Designing a minibinder against a peptidase S24/S26 domain

The site poses a mixed chemical problem: it offers both greasy side chains, which need covering, and strand edges, whose backbone needs hydrogen-bond partners. The target is a peptidase S24/S26A/S26B/S26C domain-containing protein from unclassified Gammaproteobacteria. All structures and outcomes here are computed, not measured.

Target: MLNLFQVSGVSMMPSYKPRQYVLSFASRNIKKDDVIVFKDSKNEKFIKRVSWVNNEKFKVQSDNKNYPSVILGKVLETKDIIGKVIFKF

Starting binder: GPSKKELALIFNEFKKVMDKGDRKKKRKQLKKEMKKAGLSKKDQKIFFEFLDSLGDKVTEKDVEELEKKLDKGAIDNIVKAIAFFMKKNLQFVQ

Predicted structure:
Amino acid sequence: MLNLFQVSGVSMMPSYKPRQYVLSFASRNIKKDDVIVFKDSKNEKFIKRVSWVNNEKFKVQSDNKNYPSVILGKVLETKDIIGKVIFKF
Amino acid sequence: GPSKKELALIFNEFKKVMDKGDRKKKRKQLKKEMKKAGLSKKDQKIFFEFLDSLGDKVTEKDVEELEKKLDKGAIDNIVKAIAFFMKKNLQFVQ
């Protein structure tokens, strides 16, 4: 399953810039430093870098160190992963 | 750009879509996306010949052989075309 997204924020700069497209492949087999797309309970979509993985749990970080984010402190669940980012353009 | 392994994943997912429904209509739509993505007519022909030559699965070897025939940078434009061809609704990530 491939999914296409457009980046709308600055949290992943300089790696991912606003208006860039990212192509994801559906997989929950993630590791530290993978860039992933996942959803929250409101079905809002996020692009972040995996900082920690344990079983069905993970944490993320933003590549933009000047961007504070509430989600960075949360333990997230792999069931909410949409996929791994494999291409940007 | 994507690795050969990632390209094989992309092309396998794409093949599943292309093998269903009205193949002639889907090829026409893909050609429009390839033109928008900037593929030359030569590289469009090469990619359609590649699709016609595929077995049940796209392998990394198949990808390697395709890359040898294409102009430099064409593979990225093919992936762009596939991405737009396969999208149903544009979604956003923050």
């Amino acid at each position: 399953m491939l999914n296409l997204f457009q980046v709308s924020g600055v949290s992943m700069m300089p790696s991912y810039k606003p208006r860039q497209y990212v192509l994801s492949f559906a997989s929950r087999n993630i590791k530290k430093d993978d860039v992933i797309v996942f959803k929250d309970s409101k079905n809002e979509k996020f692009i972040k870098r995996v900082s920690w993985v344990n079983n069905e749990k993970f944490k993320v970080q933003s590549d933009n160190k000047n961007y504070p984010s509430v989600i960075l402190g949360k333990v997230l669940e792999t069931k909410d992963i949409i996929g791994k980012v494999i291409f940007k353009f | 750009g994507p690795s050969k392994k990632e390209l094989a994943l992309i092309f396998n997912e794409f093949k599943k879509v292309m093998d269903k429904g009205d193949r002639k209509k889907k090829r026409k739509q893909l050609k429009k996306e390839m033109k928008k993505a900037g593929l030359s007519k030569k590289d469009q022909k090469i990619f359609f010949e590649f699709l016609d030559s595929l077995g049940d699965k796209v392998t990394e070897k198949d990808v390697e052989e395709l890359e040898k025939k294409l102009d430099k940078g064409a593979i990225d434009n093919i992936v762009k075309a596939i991405a737009f061809f396969m999208k149903k609704n544009l979604q956003f990530v923050q």

The 94-residue binder meets the target with helices 1 and 5 and a C-terminal strand. Below, "position" always means the binder, and names such as F87 mean the target. Each step mutates the parent, the best design so far.

Step 1 mutates L to A at position 9 (touching F25), I to E at 10 (L2, L23, I86) and Q to N at 91 (F5, Q6, K45). The binder is expected to bind far less tightly. Alanine loses F25, glutamate keeps only L2, and asparagine drops the K45 hydrogen bond. Lost hydrophobic cover probably contributes.

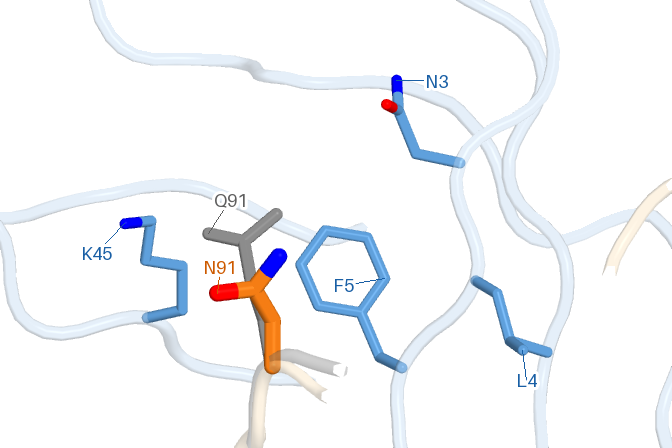
Q to N at position 91, with the old side chain gray, the new orange, and target L4, F5 and K45 blue. Each close-up shows one of several predicted models, with close polar atoms joined by dashes; the text follows the consensus of the predictions, so the two can differ.

Step 2 mutates E to W at position 13 (touching M1, L2, F25), L to I at 90 (Y21) and Q to L at 94 (E44 through K48). The variant is predicted to bind less tightly than the parent. Isoleucine adds F5 and Q6, but side-chain hydrogen bonds to M1 and E44 vanish, perhaps outweighing that packing.

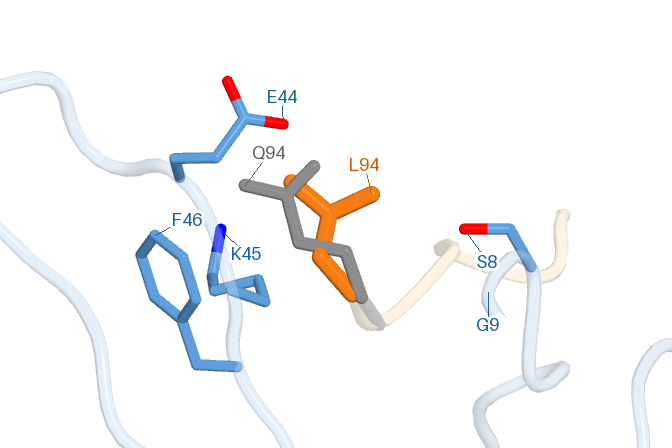
Q to L at position 94, near E44, K45 and F46.

Step 3 mutates G to I at position 1 (grazing F87), F to I at 84 (L4, Y21, F89) and V to Q at 93 (a pocket including F5, V7, V37 and I47). The predicted outlook is strongly negative. No reliable pose emerges, though polar glutamine plausibly suits that greasy pocket poorly.

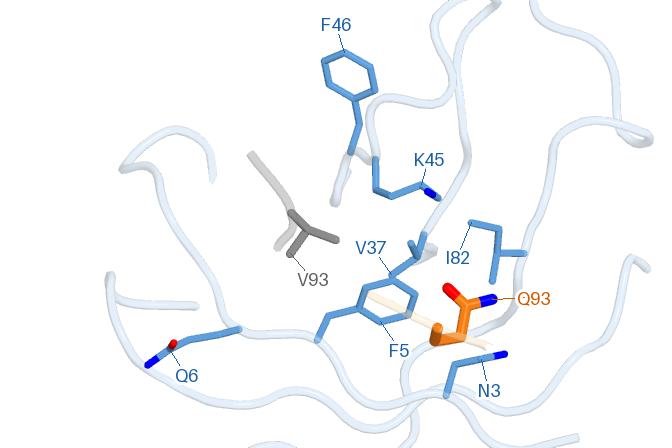
V to Q at position 93, overlaid on the parent's pose, near F5, V37 and F46.

Step 4 mutates I to R at position 10 (touching L2, L23, I86) and V to I at 93 (the pocket). The modelled grip is far looser. The placement is again uncertain, so charge on a hydrophobic patch and pocket crowding remain guesses.

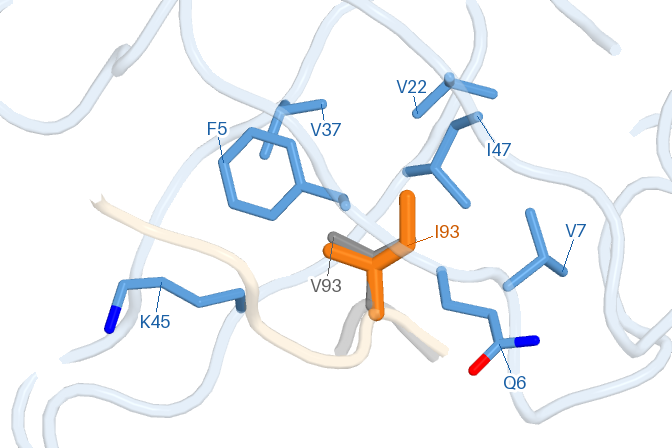
V to I at position 93, near F5, V7, V37 and I47.

Step 5 mutates D to Y at position 76 (touching F87), Q to E at 91 (F5, Q6, K45) and F to Y at 92 (Q6, S8). Predicted binding holds. Glutamate forms a salt bridge with K45 and both tyrosines keep the old partners, suggesting equivalent replacements.

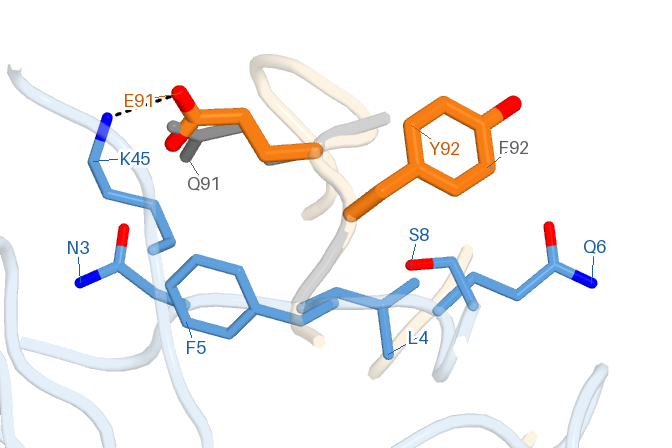
Q to E at position 91 and F to Y at 92, near Q6, S8 and K45.

Step 6 mutates D to R at position 76 (touching F87) and V to M at 93 (the pocket). The binder is expected to bind less tightly. Arginine bonds to the K88 backbone and methionine reaches V22, but position 92 loses S8 and position 94 loses K48. Extra bulk may displace the strand.

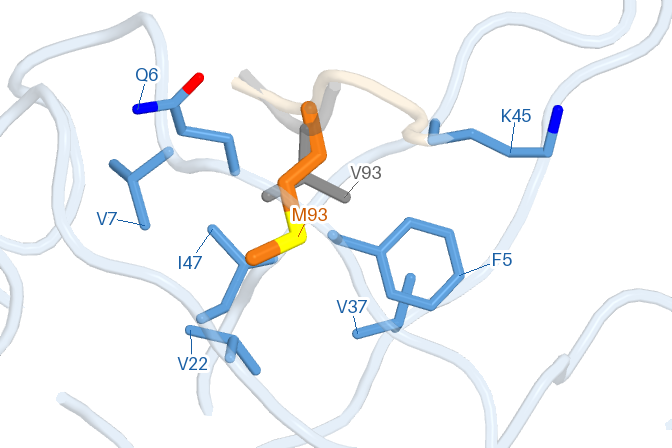
V to M at position 93, near V7, V22 and V37.

Step 7 mutates V to G at position 79 (touching F87), K to R at 87 (L4) and Q to A at 94 (E44 through K48). Predicted binding is much weaker than the parent's. Glycine and arginine only graze the target, and alanine loses the E44 and K48 bonds. Positions 83 and 84 also leave L4, suggesting helix 5 loosens.

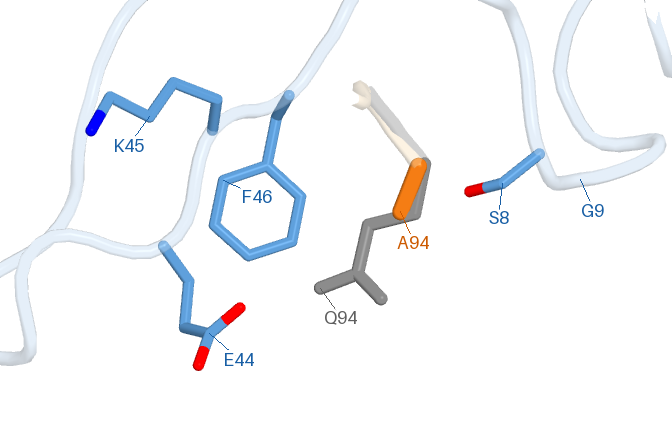
Q to A at position 94, near E44, K45 and F46.

Step 8 mutates I to Y at position 10 (touching L2, L23, I86), D to E at 76 (F87) and Q to D at 94 (E44 through K48). The predicted outlook is strongly negative. Tyrosine loses I86, and aspartate loses the bond to E44, whose like charge may repel it.

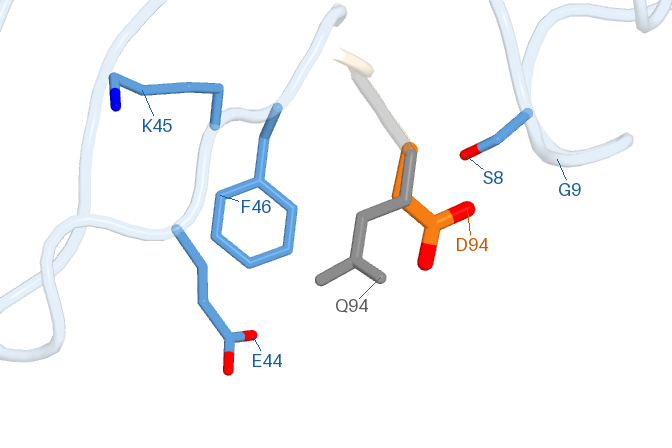
Q to D at position 94, near E44, K45 and F46.

Step 9 mutates L to D at position 9 (touching F25) and V to Y at 93 (the pocket). The modelled grip is far looser. Aspartate puts charge against F25. Tyrosine, apparently too large, loses V7, V37 and I47, and neighbouring position 94 loses its backbone pairing with K45.

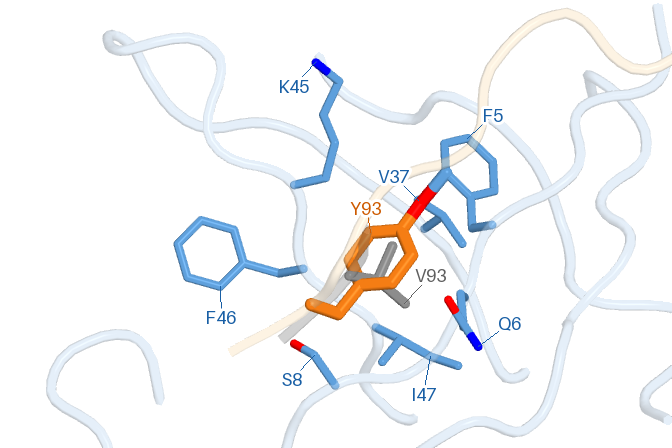
V to Y at position 93, near F5, V37 and I47.

Step 10 mutates K to P at position 80 (touching F89), F to L at 84 (L4, Y21, F89) and L to E at 90 (Y21). Predicted binding is about unchanged. Proline adds F87, leucine keeps Y21 and F89, and glutamate leaves Y21. The aromatic patch stays covered, which may suffice.

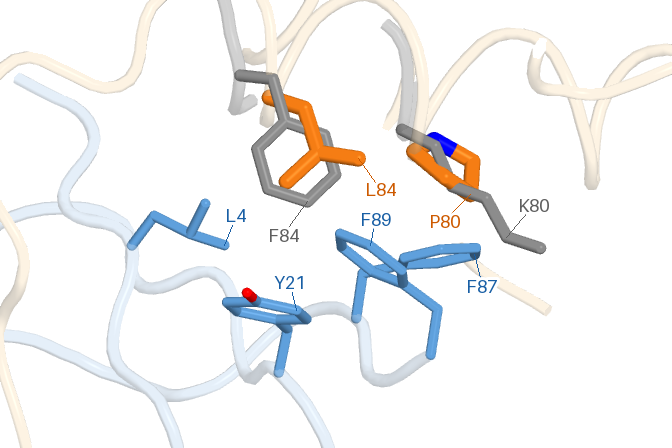
F to L at position 84 and K to P at 80, near Y21, F87 and F89.

Step 11 mutates E to N at position 6 (touching I86), F to Y at 92 (Q6, S8) and V to A at 93 (the pocket). The binder is expected to bind more tightly and becomes the parent. Asparagine and tyrosine keep their partners. Alanine loses V7, V37 and F46 but preserves backbone bonds to Q6 and S8. A small residue may seat the strand more easily, though no mutation is tested alone.

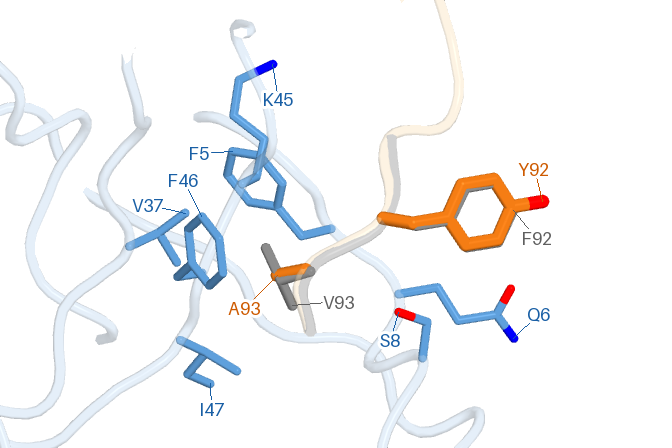
V to A at position 93 and F to Y at 92, near F5, Q6, S8 and I47.

Step 12 mutates E to D at position 13 (touching M1, L2, F25) and F to V at 84 (L4, Y21, F89). The variant is predicted to bind far less tightly than the parent. Aspartate bonds to the M1 and L2 backbone but loses F25, and valine has no lasting contact. Both seem too short to cover the aromatics.

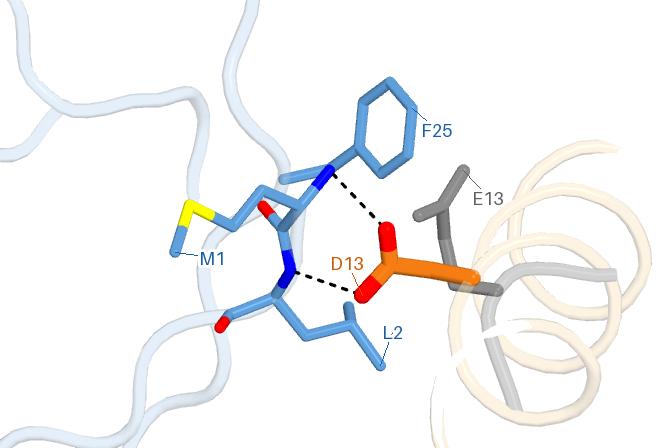
E to D at position 13, near M1, L2 and F25.

Step 13 mutates N to Y at position 6 (touching I86), E to M at 13 (M1, L2, F25) and D to N at 76 (F87). The predicted outlook is negative. All keep their packing partners, but methionine cannot replace the hydrogen bond to M1, a possible cause.

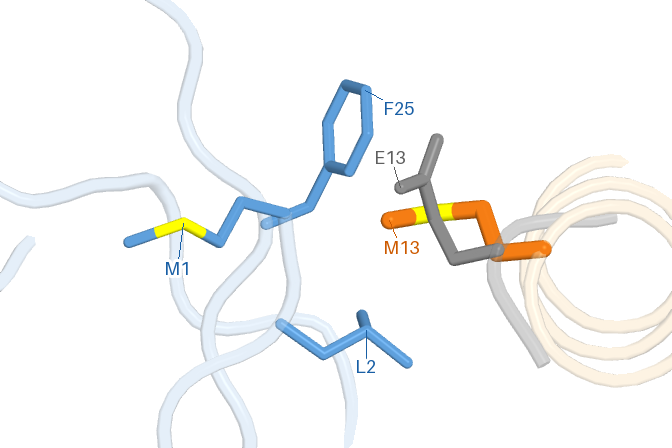
E to M at position 13, near M1, L2 and F25.

Step 14 mutates P to L at position 2 (touching F87), A to V at 83 (L4, L23, F89) and L to V at 90 (Y21). The modelled grip is far looser. Position 90 gains F5 and Q6, but 83 loses F89 and 86 loses L2. A branched residue at 83 may push helix 5 away.

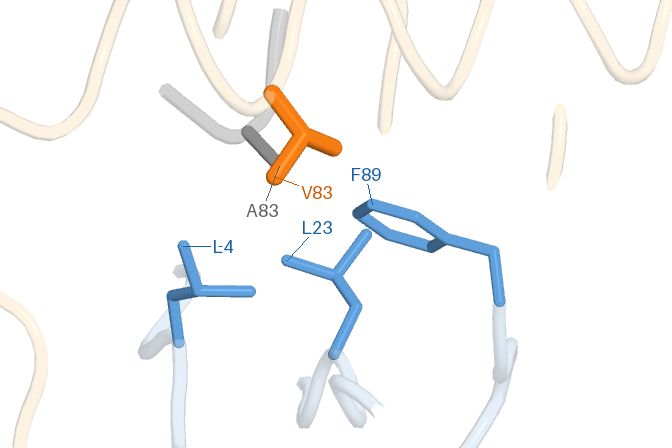
A to V at position 83, near L4, L23 and F89.

Step 15 mutates N to D at position 6 (touching I86), K to S at 80 (F89) and A to R at 93 (F5, Q6, S8, K45, I47). Predicted binding worsens sharply. Aspartate and serine keep their partners, while arginine loses even the backbone bonds, probably being too long and charged for the pocket.

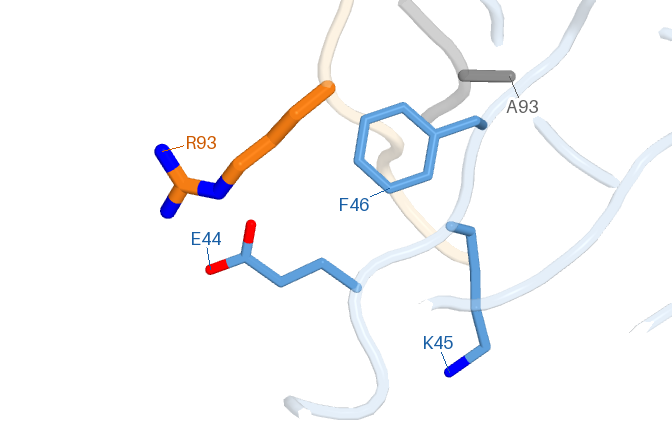
A to R at position 93, with the parent overlaid on the new pose, near E44, K45 and F46.

Step 16 mutates V to Y at position 79 (touching F87), F to L at 84 (L4, Y21, F89) and A to V at 93 (the pocket). The binder is expected to bind far less tightly. Valine refills the pocket, but leucine, unlike in step 10, loses steady contact. Bulky tyrosine, still on F87, may shift helix 5.

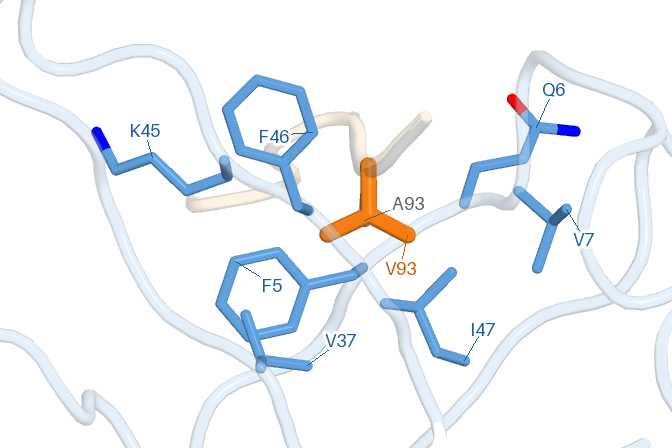
A to V at position 93, near V7, V37 and I47.

Step 17 mutates P to A at position 2 (touching F87) and L to I at 9 (F25). The variant is predicted to bind more tightly and becomes the parent. Alanine keeps F87, isoleucine adds I86, and position 6 gains a hydrogen bond to the I86 backbone. Helix 1 plausibly sits better, through either mutation or both.

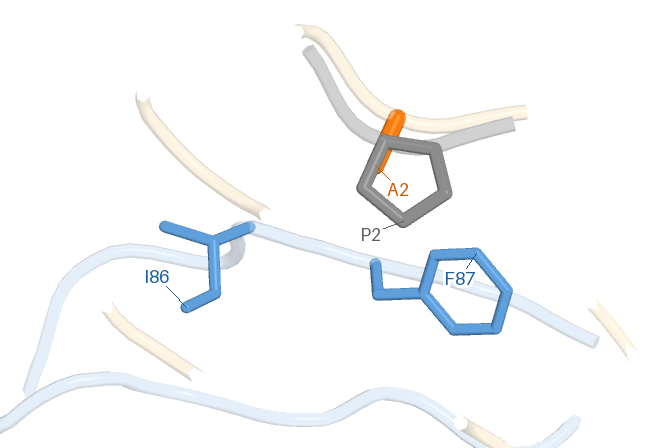
P to A at position 2, near I86 and F87.

Step 18 mutates K to P at position 72 (no lasting contact), D to Y at 76 and V to M at 79 (both touching F87). The predicted outlook is negative. Tyrosine and methionine keep F87, while position 84 loses L4. The contacts offer no clear explanation.

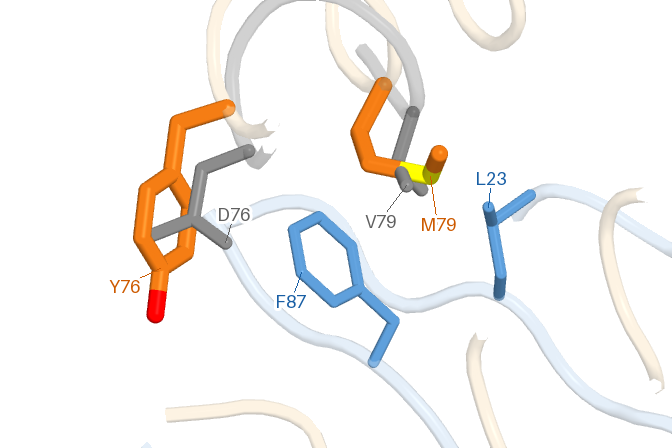
V to M at position 79 and D to Y at 76, near L23 and F87.

Step 19 mutates V to M at position 79 (touching F87), A to G at 83 (L4, L23, F89) and K to R at 87 (L4). The modelled grip is looser. Methionine keeps F87, but glycine and arginine merely brush their partners. Glycine probably leaves a gap and destabilizes the helix.

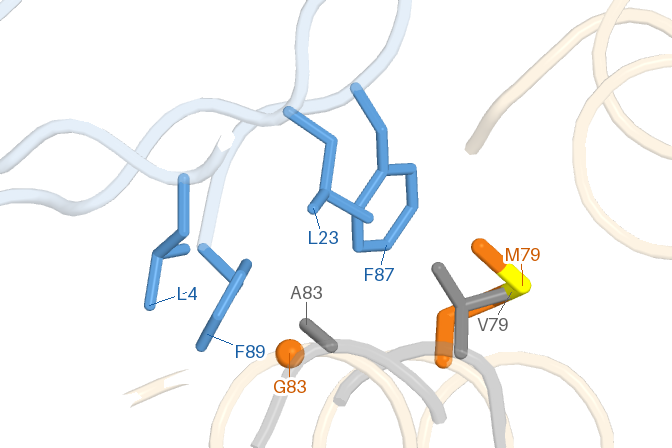
A to G at position 83 and V to M at 79, near L4, L23, F87 and F89.

The best design overall comes from step 17 and also carries the step 11 mutations. It has a confidently modelled interface and is predicted to bind more tightly than the start.

Final binder: GASKKNLAIIFNEFKKVMDKGDRKKKRKQLKKEMKKAGLSKKDQKIFFEFLDSLGDKVTEKDVEELEKKLDKGAIDNIVKAIAFFMKKNLQYAQ

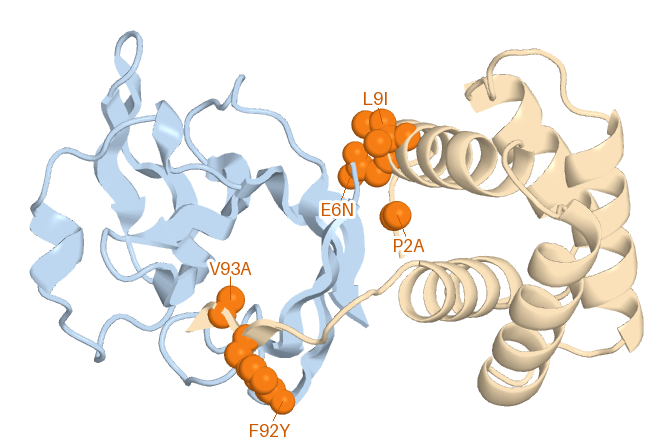
The final complex, with target pale blue, binder pale orange and mutated side chains as orange spheres.

Because mutations come in groups, the preferences at each position are inferences. On the strand, the predictions favor backbone pairing with Q6, S8, K45 and I47, a small nonpolar residue at position 93, glutamine or glutamate at 91 facing K45, and glutamine at 94 facing E44. On helix 1, they favor branched aliphatic residues at 9 and 10 against F25 and I86, and glutamate at 13 to bond with M1. On helix 5, they favor valine at 79 against F87, alanine at 83, and phenylalanine at 84 over L4, Y21 and F89. They disfavor charge at 9 and 10, anything larger than valine at 93, and glycine at 79 or 83.